# Interface edits in a minibinder against a DksA C4-type domain-containing protein

The target is the DksA C4-type domain-containing protein of Thiohalobacter sp. COW1.

Target sequence: MEREMLSKDEQETWEKRKKEIRTRHPRLFPKPLGFACPPAWAEVLEDTFRQMEEAAERMDLPTDAWPQITDVKEKYGGLRIYYQGCSLSDEAVFDQIIEAAEERIERTCVQCGAPGRVGPGGMWSYCGEHMPETEDKRVL

Starting binder sequence: GLSKLFIELFEIIREYADDSPMARQMYRIIDAYLRDNPDATDEEFFNFLYDNFLDDPDPDDEELLNEIFRDLGFRDLDDFVSSFQ

Co-folded model of the target and the binder:
């Protein structure tokens, strides 16, 4: 959905940025993984992965106990990050980091990433410059 | 307007919104729909719910939906959907 709303050049730029983000966090991304979400969320994703990595380091987790991200996507206008590979007690730490990211997305413009609020359809958030009168439910 | 059943469903979703991102997202989207469609019938509202939320939920979302529909008096999500298809 979001790929169909982006120009060819924008899609290529987003794919390149996704790869750069994954390369920066190789323990979180042991396998290639697409991000099925708007490019405008990239800063939130980068901050979230950095926080997860810092938490895993602070907890001195062995390599086989690090969270391994299995999916990054949008659903119902919200961010979904799924992971595996760590103990139930450690999941509380990573779940809290992801929850903060989900809340931040609700205040992030889907078109440009600036601070925003929930738009007229209840699904996407927009800054003042991009707030529409009606909302297209398709992913950008 | 909506029957008591669907009004109760909306109220249950609102209560779950405090603790569940999926329920919060559903609540916002449904609230906007109902504001834009104040005369929606049960059939119209069911079709909206089905097309946006009930057709293909992720596993965690399905677990939440099952809880919601149990609170409404159904066995689970599939039972609710079967009642209107």
């Amino acid at each position: 959905m979001e790929r169909e709303m982006l120009s060819k050049d924008e899609q290529e730029t987003w794919e390149k940025r996704k790869k750069e983000i994954r390369t920066r966090h190789p323990r979180l991304f042991p396998k290639p993984l697409g991000f099925a979400c708007p490019p405008a969320w990239a800063e939130v994703l980068e901050d979230t992965f950095r926080q997860m990595e810092e938490a895993a380091e602070r907890m001195d987790l062995p390599t086989d106990a690090w969270p391994q991200i299995t999916d990054v996507k949008e659903k119902y206008g919200g961010l979904r990050i799924y992971y595996q590979g760590c103990s139930l007690s450690d999941e509380a730490v990573f779940d809290q980091i992801i929850e903060a990211a989900e809340e931040r997305i609700e205040r992030t413009c889907v078109q440009c990433g600036a601070p925003g609020r929930v738009g007229p359809g209840g699904m996407w958030s927009y800054c003042g410059e991009h707030m529409p009168e009606t909302e297209d439910k398709r992913v950008l | 307007g909506l029957s008591k059943l669907f009004i109760e469903l909306f109220e249950i979703i609102r209560e779950y919104a405090d603790d569940s991102p999926m329920a919060r997202q559903m609540y916002r989207i449904i609230d906007a729909y109902l504001r834009d469609n104040p005369d929606a019938t049960d059939e119209e509202f069911f079709n909206f719910l089905y097309d946006n939320f009930l057709d293909d939920p992720d596993p965690d979302d399905e677990e939440l939906l099952n809880e919601i529909f149990r609170d409404l008096g159904f066995r689970d999500l599939d039972d609710f959907v079967s009642s209107f298809q």

All structures and binding outcomes here are predictions, with no experimental measurements behind them.

## Helix 2 and the binder's acidic segment

After Pro21Arg, the binder likely binds tighter than the starting design. The proline, in helix 2, rests against target Glu102. Arginine keeps that contact, extends to target Glu103 and forms salt bridges with Glu102, Glu103 and Glu106. A long, positive side chain appears to suit this acidic helix face, even though binder Arg24 and Arg28 lose their packing against Glu106. The mutant becomes the incumbent, the design on which further edits are made.

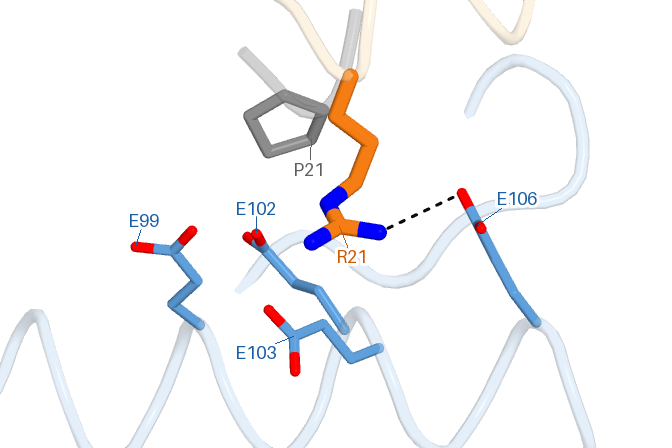
Pro21Arg beside target Glu99, Glu102, Glu103 and Glu106, with the old side chain in gray, the new one in orange and target residues in blue. These views use one predicted model apiece and draw its polar contacts as dashes; the description keeps to bonds found in a majority of the models.

Computationally, the binder carrying Gln25Phe+Asp58Glu+Asp61Tyr binds far less favorably than the incumbent. Before the edits, binder Gln25 lies against target Tyr76, loop residue Asp58 pairs with target Lys73, Lys75 and Arg80, and Asp61 of helix 4 also pairs with Arg80. The mutant cannot be placed reliably on the target. Disrupted charge pairing is a plausible cause, but no single edit can be blamed.

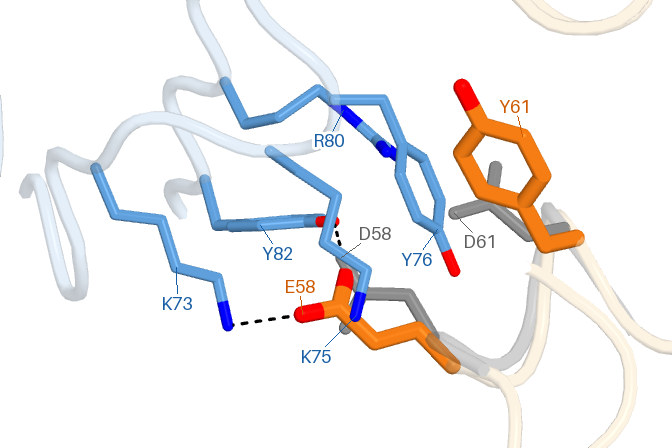
Asp58Glu+Asp61Tyr with target Lys73, Lys75, Tyr76, Arg80 and Tyr82.

Gln25Tyr, in helix 2, is predicted to hurt binding. The tyrosine keeps glutamine's contact with target Tyr76, reaches target Gly78 and hydrogen-bonds to Glu106, while binder Arg28 gains a hydrogen bond to the backbone of target Gly122. These added contacts do not explain the decline, and Gln25 stays.

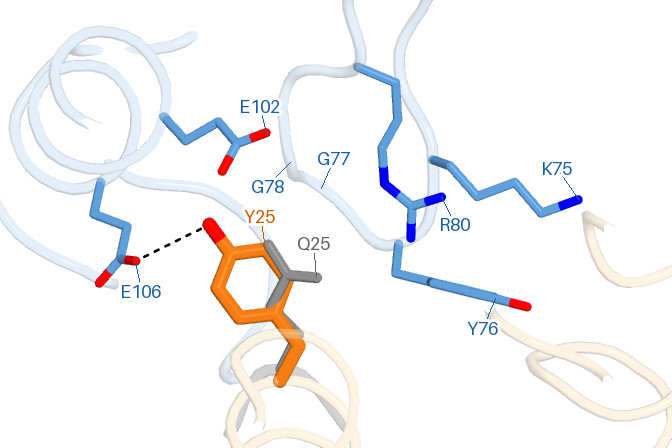
Gln25Tyr among target residues including Tyr76, Gly78 and Glu106.

After Arg24Gln, the binder likely binds as before. This helix 2 arginine forms a salt bridge with target Glu106, which glutamine only grazes. The bridge may be dispensable because binder Arg21 also pairs with that glutamate. The edit is not carried forward.

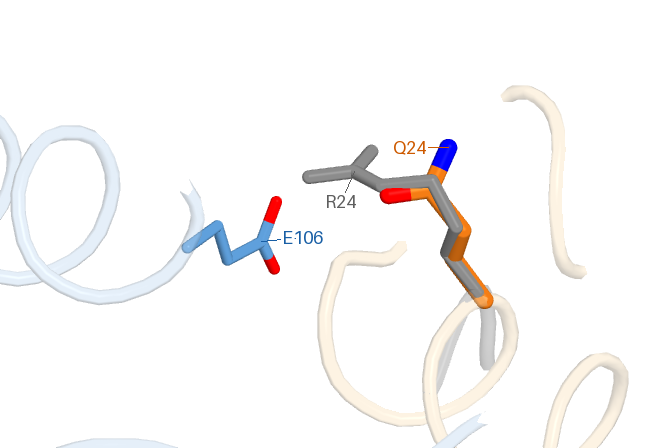
Arg24Gln with target Glu106.

## Around target Tyr76 and Tyr82, and the binder's periphery

Computationally, the binder carrying Met22Ile+Asp36Glu+Asp51Glu binds more favorably than the incumbent. Ile22 in helix 2 sits against target Tyr76, as the methionine does. Binder Met26 now meets that ring while Gln25 loses its packing there, and binder Asp61 gains a hydrogen bond to Tyr76 and a salt bridge to target Lys75. Positions 36 (helix 2) and 51 (helix 3) make no lasting target contact with either acid. A better fit around Tyr76 may explain the gain, although the edits cannot be credited separately. All three enter the incumbent.

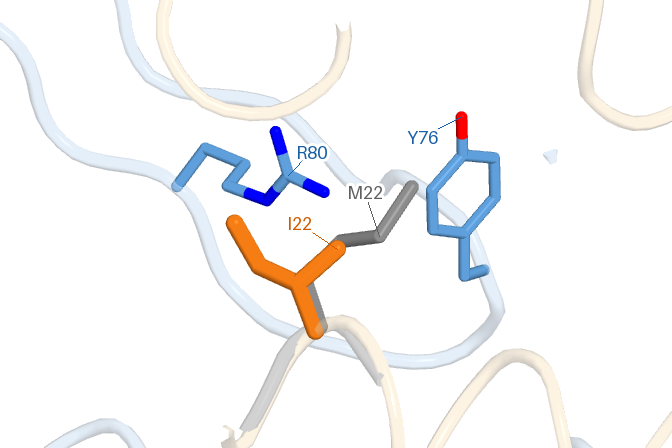
Met22Ile with target Tyr76 and Arg80.

Asp60Glu, in helix 4, is predicted to help binding. Aspartate has no persistent partner on the target, whereas glutamate lies against target Tyr82 and hydrogen-bonds to it. The extra methylene probably supplies the necessary reach while preserving the charge. Glu60 joins the incumbent.

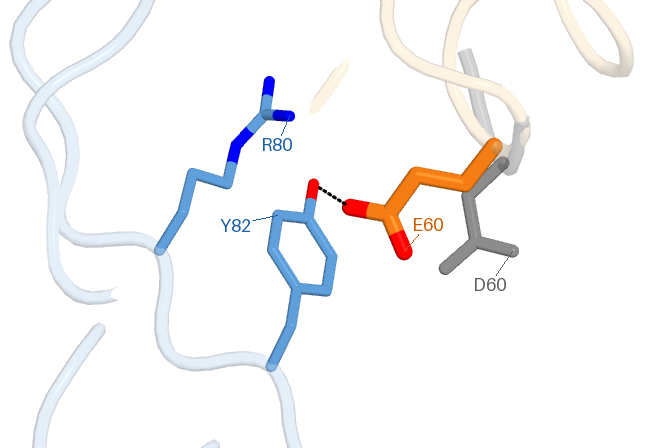
Asp60Glu with target Arg80 and Tyr82.

After Ser83Arg, predicted binding is about the same. Neither side chain at this helix 5 position engages the target consistently, so the added charge presumably finds no partner there. The incumbent keeps serine.

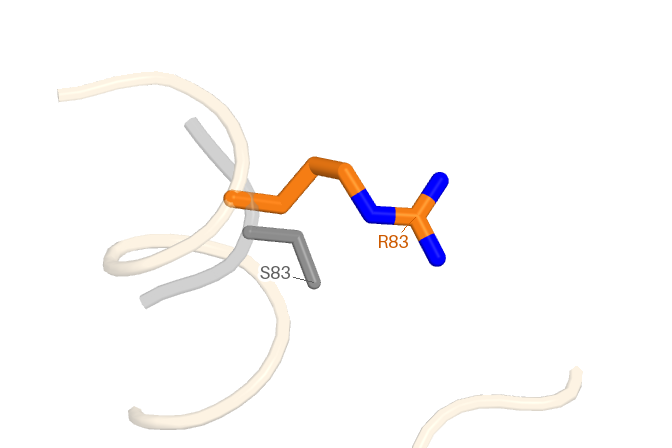
Ser83Arg, with no target residue near enough to be drawn.

## Helix 2 and the loop facing the basic strands

Computationally, the binder carrying Met26Lys+Ala32Met+Asp58Asn binds much less favorably than the incumbent. In the incumbent's helix 2, Met26 touches target Tyr76 and Ala32 touches target Gly121, while Asp58 in the loop engages target Lys73, Lys75, Arg80 and Tyr82. No dependable bound arrangement emerges for the mutant. A charge beside the aromatic ring, extra bulk against the glycine and the loss of a carboxylate could each contribute.

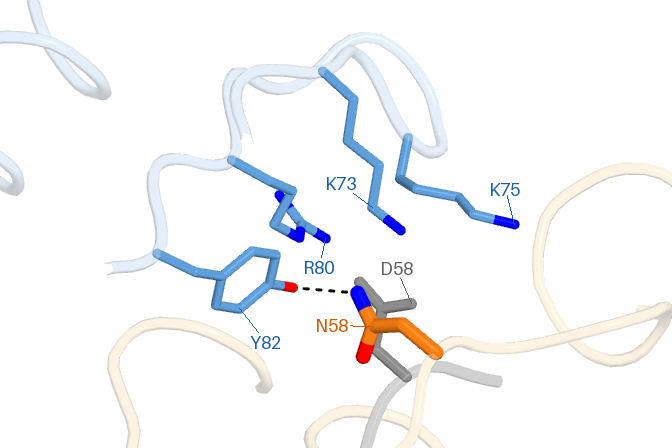
Asp58Asn with target Lys73, Lys75, Arg80 and Tyr82.

Met26Glu+Asp58Asn+Glu60Asp is predicted to hurt binding severely. The edits put a charge where methionine meets target Tyr76, neutralize binder Asp58 and shorten the side chain that reaches target Tyr82. The mutant's placement is again uncertain. It shares Asp58Asn and a charged residue 26 with the preceding mutant, so their effects remain entangled. Neither set is kept.

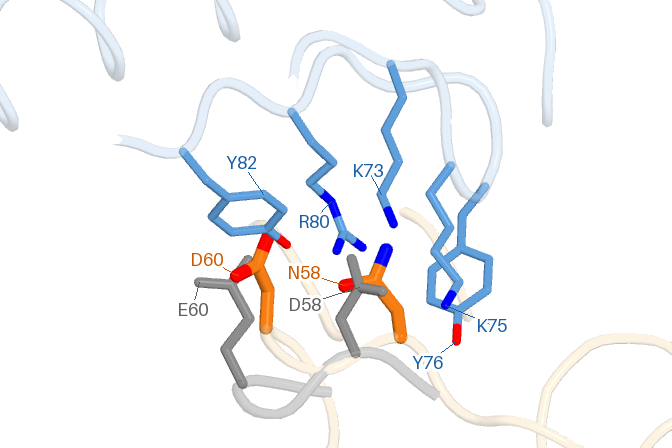
Asp58Asn+Glu60Asp, with the mutant laid onto the earlier design's pose, beside target Lys73, Lys75, Tyr76, Arg80 and Tyr82.

## The target-facing side of helix 2

After Arg21Tyr, the binder likely binds far more loosely. Tyrosine still touches target Glu102 and finds a hydrogen bond to the backbone of target Leu79, but the salt bridges to Glu102, Glu103 and Glu106 disappear. Binder Asp58 also loses its hold on target Tyr82. A neutral ring seems a poor substitute for a positive charge here, and Arg21 stays.

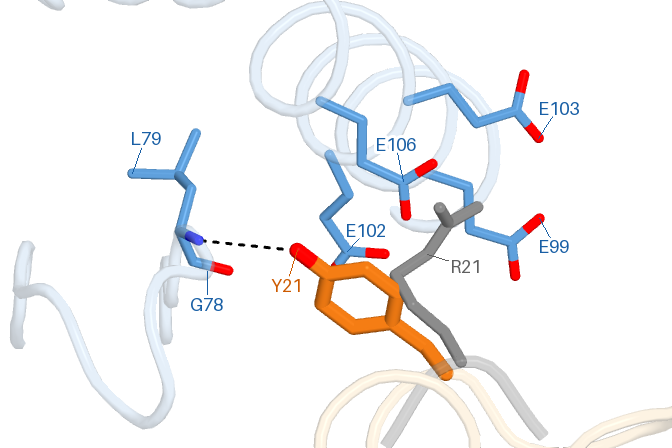
Arg21Tyr with target residues including Leu79, Glu102, Glu103 and Glu106.

Computationally, the binder carrying Gln25Arg binds less favorably than the incumbent, in which Gln25 only brushes the target. Arginine hydrogen-bonds to the backbones of target Tyr76, Gly77 and Met123 and pairs with Glu106. However, binder Arg21 loses its own bridge to Glu106 and its packing against Glu102, and binder Asp61 loses its bridge to target Lys75. Together with Gln25Tyr, this suggests that larger side chains fit poorly here despite their new contacts. Glutamine is retained.

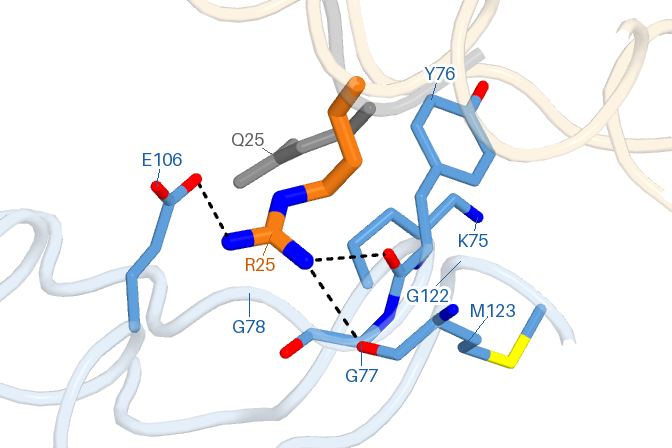
Gln25Arg among target residues including Tyr76, Gly77, Glu106 and Met123.

Ile29Ser is predicted to hurt binding greatly. Isoleucine spans target Tyr76 and Met123, whereas serine reaches only Met123, and binder Met26 also parts from Tyr76. Binder Phe53 gains a backbone hydrogen bond to Tyr76 and a contact with Met123, but these apparently cannot replace the lost hydrophobic bulk. The incumbent is unchanged.

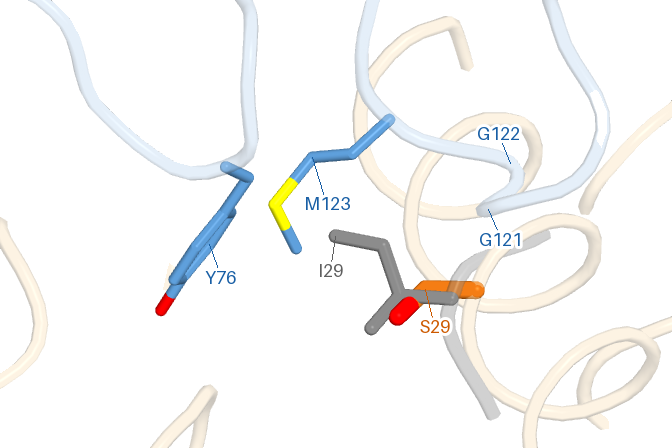
Ile29Ser with target Tyr76, Gly121, Gly122 and Met123.

## Polar positions on helices 2, 3 and 4

After Asp61Lys, the binder is expected to bind much more loosely. This helix 4 aspartate forms salt bridges with target Lys75 and Arg80 and a hydrogen bond with Tyr76. With lysine, no reliable complex is obtained, plausibly because the target's basic residues repel the new positive charge. The edit is discarded.

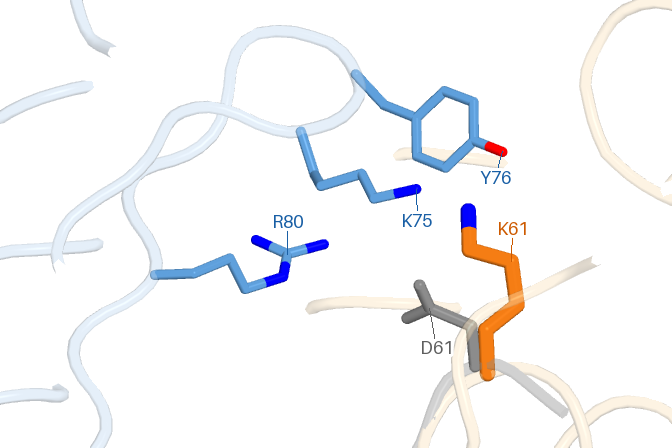
Asp61Lys with target Lys75, Tyr76 and Arg80.

Computationally, the binder carrying Asn52Ser binds comparably to the incumbent. Both residues at this helix 3 position make only glancing contact with target Tyr76, which probably leaves little to gain or lose. Asparagine stays.

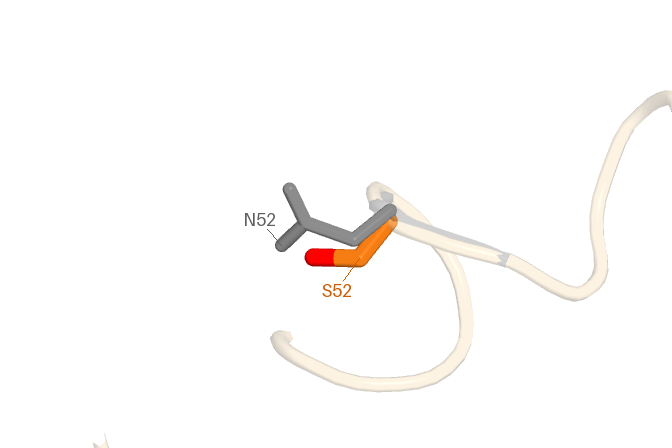
Asn52Ser, with no target residue close enough to be drawn.

Asp61Asn is predicted to hurt binding severely. The amide preserves the contacts with target Tyr76 and hydrogen-bonds to Arg80, but cannot form aspartate's salt bridges. Target Lys75 also loses its hydrogen bond to the backbone of binder Asp56 and its packing with Asp58, and binder Arg21 no longer rests against target Glu102. Because the two side chains are nearly the same shape, the result points to the charge of Asp61, which is retained.

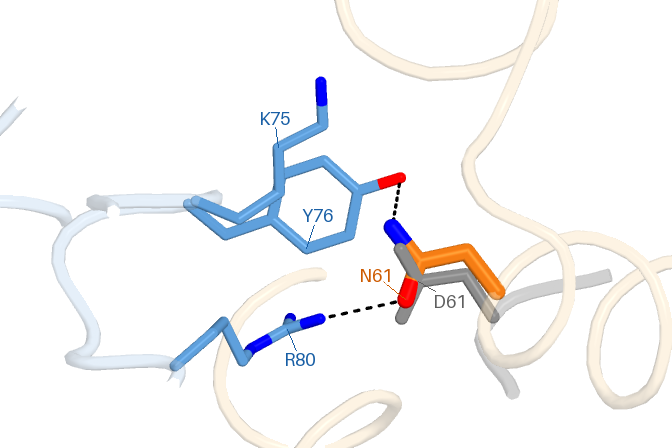
Asp61Asn with target Lys75, Tyr76 and Arg80.

After Arg21Asn, the binder likely binds more loosely. The short, neutral amide offers a hydrogen bond to target Glu102 in place of arginine's salt bridges along the acidic helix. The predicted penalty is smaller than with tyrosine, but proline, tyrosine and asparagine all trail arginine, consistent with a need for charge and reach. Arg21 is kept.

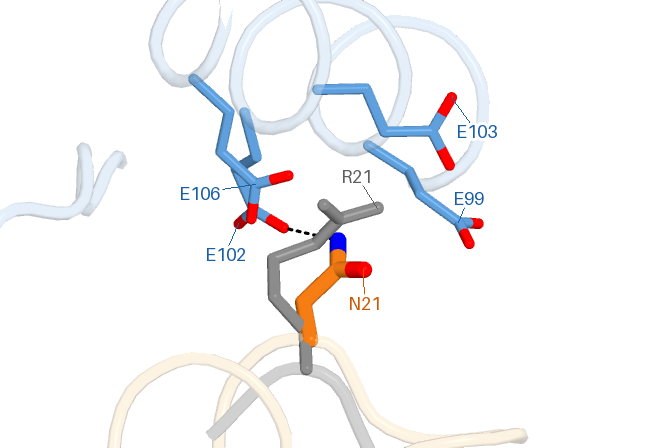
Arg21Asn with target Glu99, Glu102, Glu103 and Glu106.

Computationally, the binder carrying Asp61Ser binds far less favorably than the incumbent. Serine touches target Tyr76 and hydrogen-bonds to Arg80, but aspartate's salt bridges are gone. Binder Asp58 also loses its bridges to target Lys73 and Lys75, and binder Asp56 its backbone hydrogen bond to Lys75. Asp61 thus appears to steady the neighboring loop, and it remains in place.

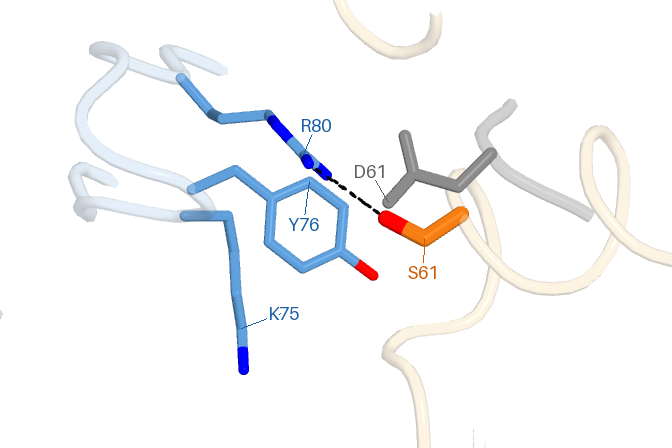
Asp61Ser with target Lys75, Tyr76 and Arg80.

## The interface as a whole

The best design carries Pro21Arg+Met22Ile+Asp36Glu+Asp51Glu+Asp60Glu. It is predicted to bind far better than the starting design, and its interface is modelled with confidence.

Final binder sequence: GLSKLFIELFEIIREYADDSRIARQMYRIIDAYLRENPDATDEEFFNFLYENFLDDPDPEDEELLNEIFRDLGFRDLDDFVSSFQ

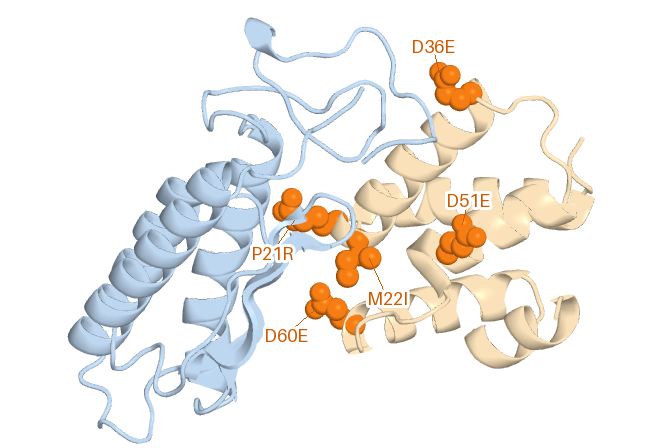
The final complex, with the target in pale blue, the binder in pale orange and side chains that differ from the start as orange spheres.

The predictions favor a binder that complements both charged patches of the target and surrounds its Tyr76 with nonpolar side chains. Opposite target Glu102, Glu103 and Glu106, they favor arginine at binder position 21. Opposite target Lys73, Lys75 and Arg80, they favor aspartate at binder position 61 and probably at 58, although the latter is changed only alongside other edits. At binder position 60, glutamate is preferred to aspartate and reaches target Tyr82. Binder Ile22, Met26, Ile29 and Phe53 form the hydrophobic seat for Tyr76, with the most direct evidence for Ile29.

The predictions disfavor neutralizing or reversing the charge at binder position 61, removing it at 21, placing a small polar residue at 29, or enlarging Gln25 to tyrosine or arginine. The substitutions tried at 24, 52 and 83 make little difference. Added contacts alone do not ensure better predicted binding, particularly when established salt bridges are lost in exchange.